Single Substitutions in a Nanobody Against an HPt Domain Protein

The target is an HPt domain-containing protein from the Bacteroidota/Chlorobiota group, possibly one domain of it: MKIPDDPFVQELLPEFIDTWMDDLQNNMPKYLESKNSTELYRLAHTLKGSCLQFGLDEIAAKGIELMEYAKNEEWSKANEIANSLLGLFKNAKDFLIEKGLYEIE

The starting binder is a nanobody (VHH): EVQLQASGGGLVQAGGSLRLSCAASGRPVSDYTMAWFRQAPGKEREFVTAITRLYGRISYTDSVKGRFTISRDNAKNTVYLEMNSLKPEDTAVYYCATLRYPPPGGLDDPDYYEYWGQGTQVTVSS

Residues are numbered sequentially along each chain, not by an antibody scheme. Every structure and outcome here is a model's prediction, untested by experiment.

The nanobody sits against an acidic, helical face of the target. From CDR2, Thr52, Leu54 and Tyr55 gather around the target's Glu15, while Arg53 forms salt bridges with its Asp22 and Asp23. From CDR3, Arg100 and Tyr101 also engage that Asp23, Pro102 lies against the target's Glu15 and Phe16, and Pro104 reaches its Val9, Gln53 and Phe54. Each design makes one substitution in the incumbent, the best binder so far.

The binder's Gly106, in CDR3, only grazes the target's Leu12. Which direction does affinity move with Gly106 to Asn?

Prediction: Upward, and this design becomes the incumbent. Asn106 finds no lasting partner. Elsewhere, the binder's Glu1 pairs with the target's Arg42 and Pro102 meets the target's Thr19, while Tyr101 and Pro104 lose the target's Phe16 and Val9, respectively. Any benefit seems indirect, perhaps from replacing a flexible glycine.

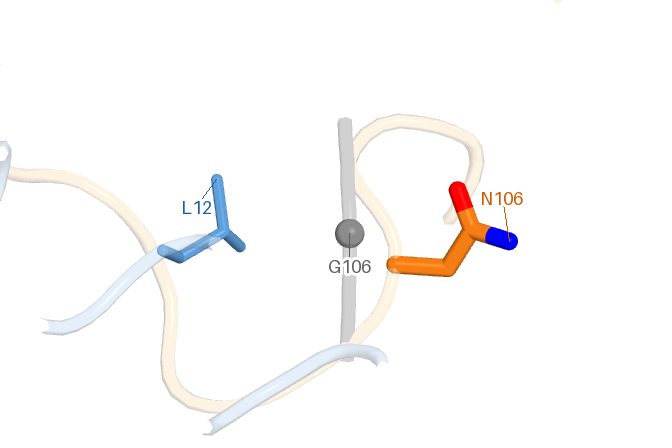
Gly106 to Asn near the target's Leu12, with the old side chain gray, the new one orange and target residues blue. Each close-up shows one of several predicted models, with close polar atoms joined by dashes; the text follows the consensus of the predictions, so the two can differ.

Pro103, in the binder's CDR3, rests against the target's Leu12. How does the Pro103 to Gly design fare against the incumbent?

Prediction: It fares worse. Glycine merely brushes the target's Leu12 and Phe54. The binder's Pro104 regains the target's Val9, but neighboring Pro102 loses the target's Phe16 and Thr19, and the Glu1 salt bridge goes. The proline ring probably holds the loop in a useful shape.

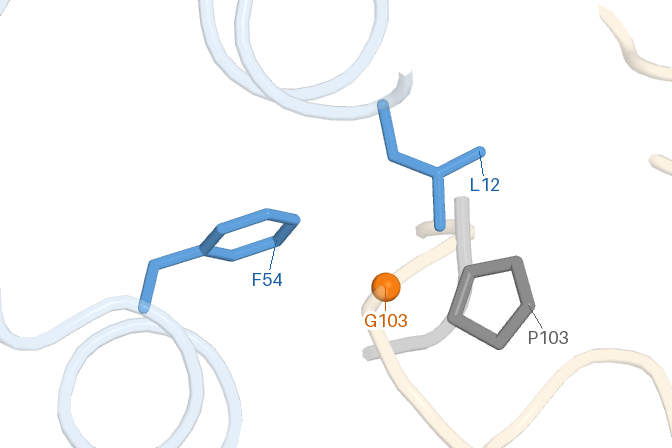
Pro103 to Gly, with the target's Leu12 and Phe54.

The binder's Pro104, in CDR3, lies against the target's Gln53 and Phe54. Would Pro104 to Phe leave it binding any differently?

Prediction: Yes, more strongly, and the substitution joins Asn106 in the incumbent. Phe104 keeps both contacts and adds the target's Val9. A broad aromatic ring plausibly covers this largely nonpolar patch more fully than proline can.

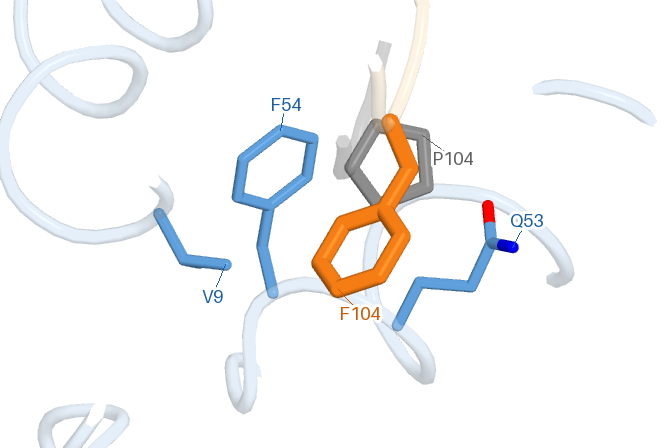
Pro104 to Phe, with the target's Val9, Gln53 and Phe54.

Asp31, in the binder's CDR1, makes glancing contact with the target's Asn27. Does the Asp31 to Asn design show enhanced affinity?

Prediction: No, comparable, so the incumbent stays. Asn31 has no consistent contact with the target. The binder's Arg27 gains a salt bridge to the target's Glu39, while Arg100 loses its bridge to the target's Asp23. These changes may offset each other, and the charge at this peripheral position seems to matter little.

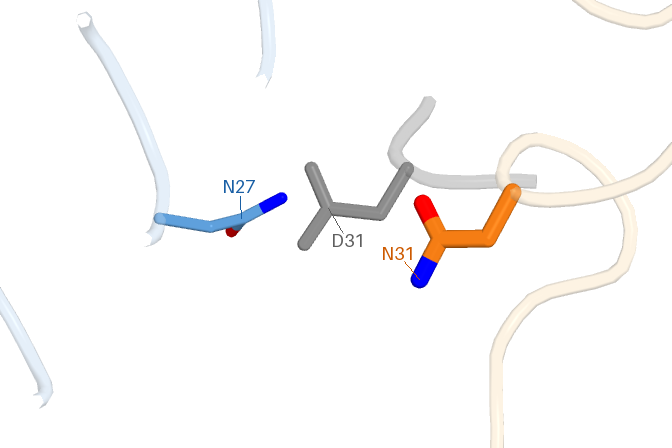
Asp31 to Asn, with the target's Asn27.

In the incumbent, the CDR3 residue Pro103 lightly touches the target's Leu12 and Phe54. Would Pro103 to Leu be a step backward?

Prediction: Yes, binding worsens greatly. Leucine settles against the target's Ser50, yet that contact brings no net gain. Since both a smaller and a larger residue do worse, proline's value likely lies in its constrained backbone.

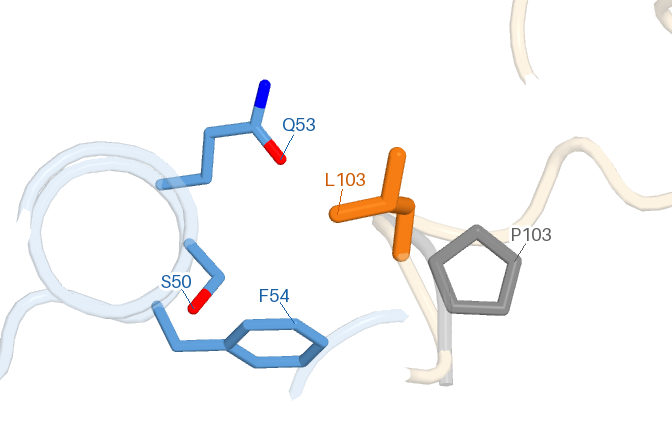
Pro103 to Leu, with the target's Ser50, Gln53 and Phe54.

The binder's Tyr101, in CDR3, nestles against the target's Trp20, Asp23 and Thr46 and hydrogen bonds to that Asp23. Which way does affinity move with Tyr101 to Gly?

Prediction: Sharply downward. Glycine just skims the target's Thr19, and the binder sits differently. Its Arg100 leaves the target's Asp23 and comes near the like-charged Arg42, and its Phe104 loses the target's Gln53. New contacts from the binder's Leu54 and Pro102 do not compensate. The tyrosine appears to anchor the loop.

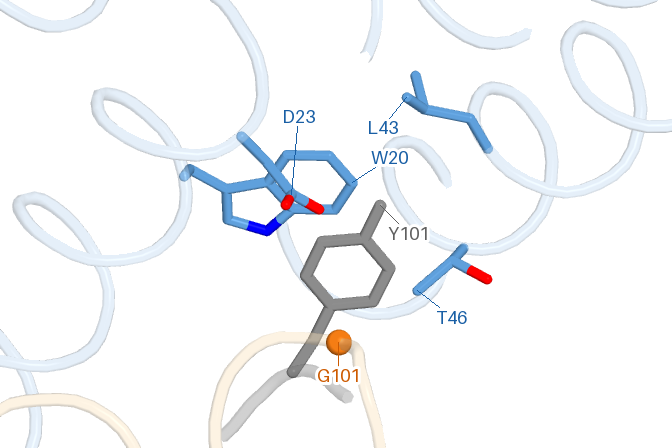
Tyr101 to Gly, with the target's Trp20, Asp23, Leu43 and Thr46.

Arg53, in the binder's CDR2, lies along the target's Thr19 and forms salt bridges with its Asp22 and Asp23. How does Arg53 to Glu compare with the incumbent?

Prediction: It fares far worse. No reliable bound arrangement emerges, so new contacts cannot be described. Reversing the charge would put a carboxylate beside two others, probably turning attraction into repulsion.

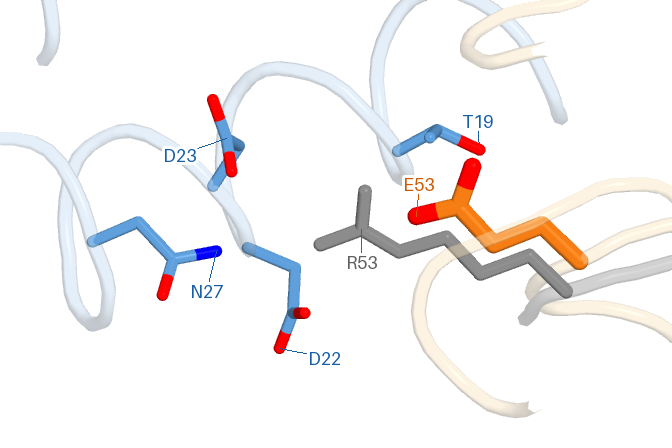
Arg53 to Glu, with the target's Thr19, Asp22, Asp23 and Asn27.

The binder's Arg100, in CDR3, forms a salt bridge with the target's Asp23 and a hydrogen bond with its Tyr31. Would Arg100 to Phe change the binding?

Prediction: Yes, it binds much more weakly. The binder's placement is too uncertain to interpret. A phenyl ring offers neither a charge nor a hydrogen bond donor, so it likely suits this polar site poorly.

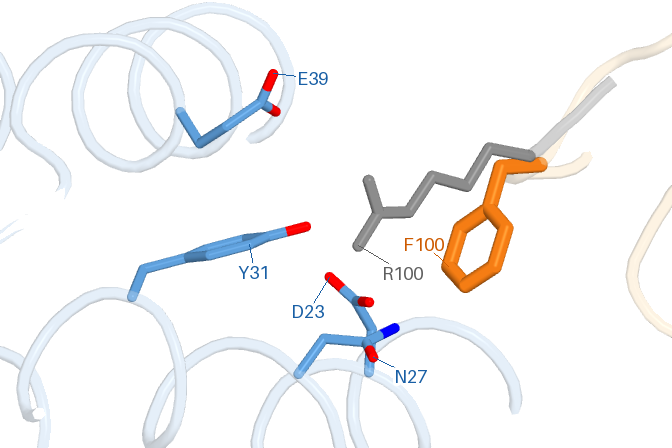
Arg100 to Phe, with the target's Asp23, Asn27, Tyr31 and Glu39.

The same binder arginine, linked to the target's Asp23 and Tyr31, can also give way to a polar residue. Does Arg100 to Asn enhance affinity?

Prediction: No, it is greatly diminished. Asn100 holds on to nothing in the target, and neighboring Tyr101 loses the target's Trp20 and Asp23, hydrogen bond included. Both replacements suggest a need for arginine's reach and charge. The salt bridge alone may not explain this, since the Asp31 to Asn design loses it without an overall penalty.

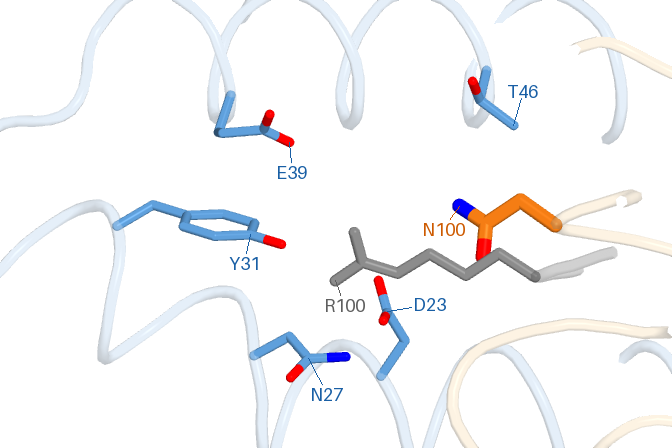
Arg100 to Asn, with the target's Asp23, Asn27, Tyr31, Glu39 and Thr46.

The binder's Phe104, in CDR3, covers the target's Val9, Gln53 and Phe54. Would Phe104 to Arg be a step backward?

Prediction: Yes, binding worsens. Arginine touches all three, adds a salt bridge to the target's Asp6 and hydrogen bonds to the backbone of its Gln53. More contacts need not make a better design: shielding a flexible, charged side chain from water in a greasy patch may cost more than these bonds repay.

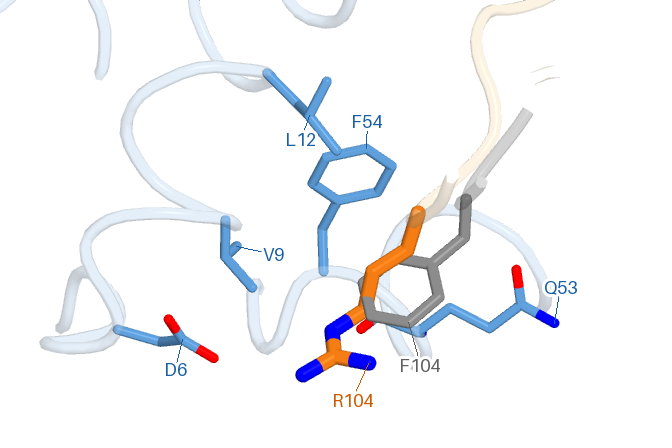
Phe104 to Arg, with the target's Asp6, Val9, Leu12, Gln53 and Phe54.

In the incumbent, Asn106 of CDR3 just grazes the target's Phe8. Where does affinity go with Asn106 to Trp?

Prediction: Steeply downward. Tryptophan makes no persistent contact with the target, so the contacts leave the large loss unexplained. The loop may accommodate a modest polar side chain here but not a bulky ring.

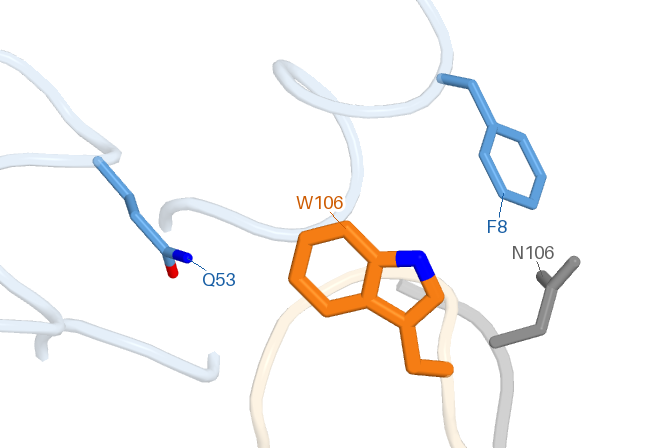
Asn106 to Trp, with the target's Phe8 and Gln53.

Thr33, in the binder's CDR1, has no regular contact with the target. How does Thr33 to Ile fare against the incumbent?

Prediction: It fares better and is carried forward with Phe104 and Asn106. Ile33 also stays clear of the target. However, the binder's Leu54 now meets the target's Thr19 and Phe104 reaches the target's Ile3, while Tyr55 loses a hydrogen bond to the backbone of the target's Pro14. Isoleucine may help by supporting the binding loops from within the nanobody.

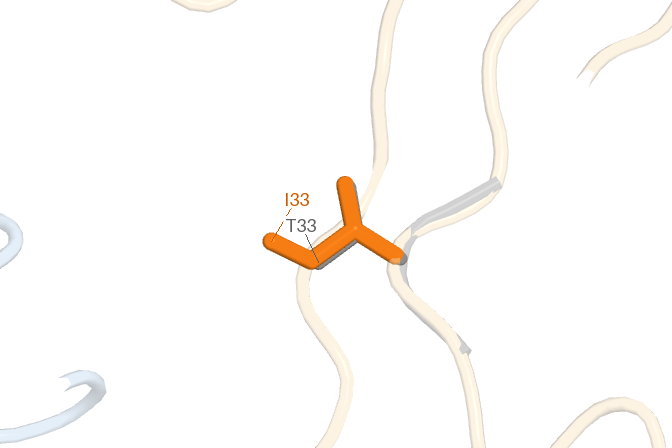
Thr33 to Ile, with the old binder laid onto the new pose and no target residue near enough to draw.

The binder's Tyr55, in CDR2, lies against the target's Pro14, Glu15, Asp18 and Ile104. Its backbone hydrogen bonds to that Glu15 and its side chain to that Asp18. Would Tyr55 to Phe make any difference to binding?

Prediction: Yes, it binds more weakly. Phenylalanine preserves the packing and the backbone bond but loses the bond to the target's Asp18. Because only the hydroxyl is removed, that bond is the likely source of tyrosine's advantage.

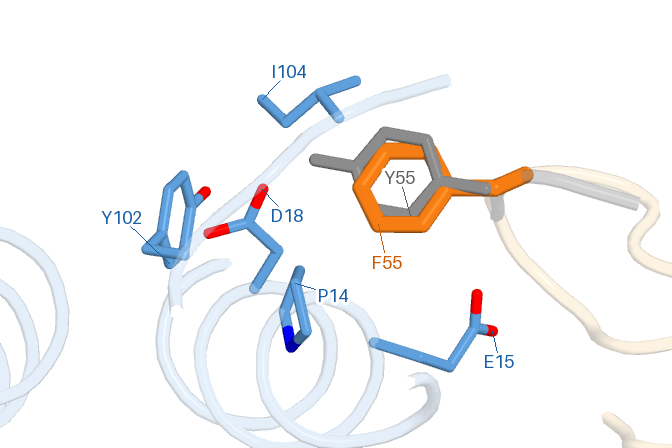
Tyr55 to Phe, with the target's Pro14, Glu15, Asp18, Tyr102 and Ile104.

The incumbent's Tyr101, in CDR3, contacts the target's Thr19, Trp20, Asp23 and Thr46, with a hydrogen bond to the aspartate. Does Tyr101 to Leu show enhanced affinity?

Prediction: No, much diminished. Leucine retains only the target's Trp20. The binder's Ser59 picks up the target's Phe8, but Arg53 loses the target's Thr19 and Asp23, and Phe104 loses the target's Ile3. Together with the glycine result, this suggests that the site wants a large ring with a polar tip, though neither design separates those features.

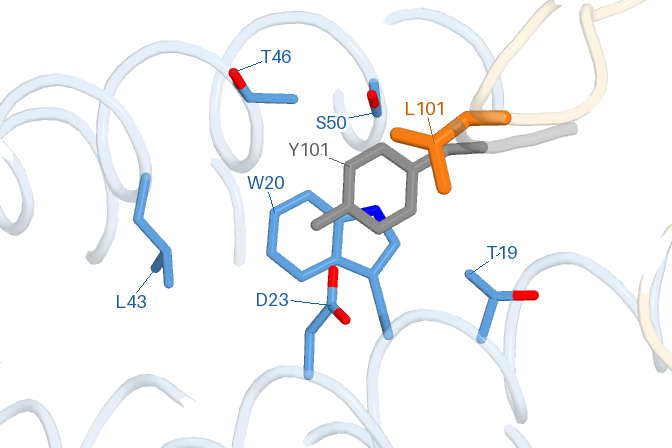
Tyr101 to Leu, with the target's Thr19, Trp20, Asp23, Leu43, Thr46 and Ser50.

The incumbent's Phe104, in CDR3, spans the target's Lys2, Ile3, Pro4, Gln53 and Phe54. Would Phe104 to Ile be a step backward?

Prediction: Yes, binding worsens. Isoleucine keeps the target's Pro4, Gln53 and Phe54 but misses its Lys2 and Ile3. Phenylalanine's lead over proline, arginine and isoleucine suggests that this patch favors a side chain both broad and nonpolar.

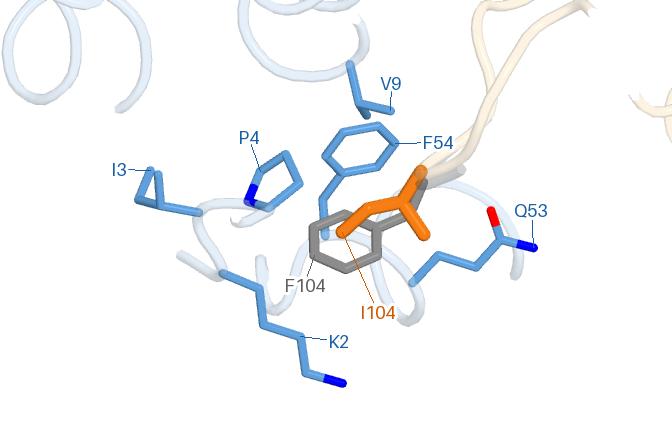
Phe104 to Ile, with the target's Lys2, Ile3, Pro4, Val9, Gln53 and Phe54.

The binder's Gly105, in CDR3, brushes the target's Val9. In which direction does Gly105 to Tyr move affinity?

Prediction: Far downward. Tyrosine presses against that Val9 and the binder's Tyr115 gains a hydrogen bond to the target's Arg42, so the contacts do not account for the drop. Glycine may permit a backbone turn that tyrosine strains.

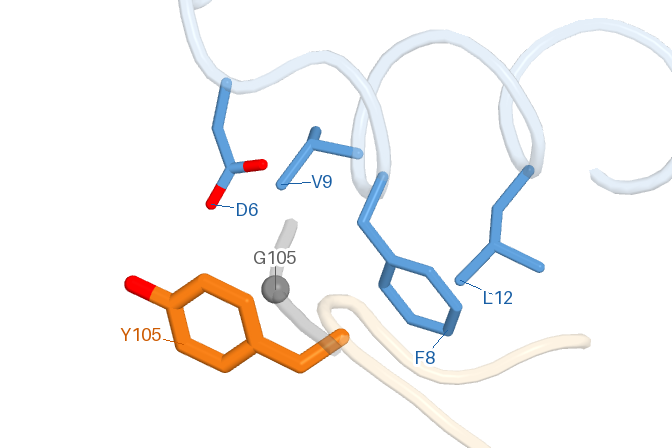
Gly105 to Tyr, with the target's Asp6, Phe8, Val9 and Leu12.

The best design overall combines Thr33 to Ile, Pro104 to Phe and Gly106 to Asn. It is predicted to bind far better than the start, and its interface is modelled with confidence. Its sequence is: EVQLQASGGGLVQAGGSLRLSCAASGRPVSDYIMAWFRQAPGKEREFVTAITRLYGRISYTDSVKGRFTISRDNAKNTVYLEMNSLKPEDTAVYYCATLRYPPFGNLDDPDYYEYWGQGTQVTVSS

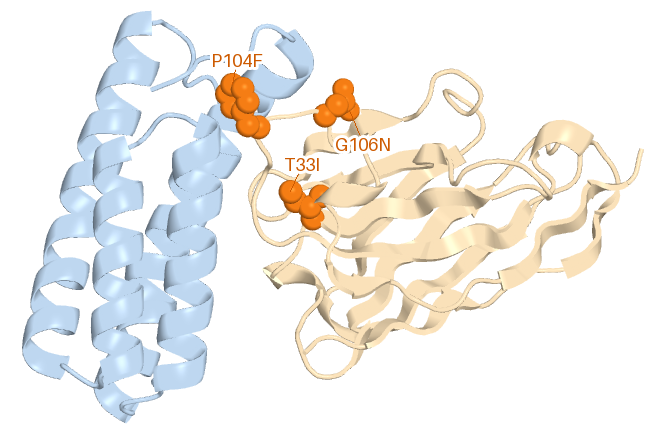
The final complex, with the target pale blue, the binder pale orange and the side chains that differ from the start as orange spheres.

For this target, the predictions favor long, positively charged side chains facing its acidic helix: the binder's Arg53 at the target's Asp22 and Asp23, and Arg100 at that same Asp23. They favor tyrosines at binder positions 55 and 101, where the rings lie against the surface and the hydroxyls can bond to the target's Asp18 and Asp23. The binder's CDR2 also holds the target's Glu15 throughout the changes carried forward, though Thr52 and Leu54 are never varied. At binder position 104, a broad, nonpolar ring best suits the patch formed by the target's N-terminal residues, Gln53 and Phe54.

Around these contacts, the predictions favor the binder's Ile33, Pro103, Gly105 and Asn106, probably for shaping the loops. They disfavor an acid at binder position 53, neutral replacements at 100, smaller side chains at 101, a missing hydroxyl at 55, a charged or smaller residue at 104, loss of the proline at 103, and bulky rings at 105 or 106.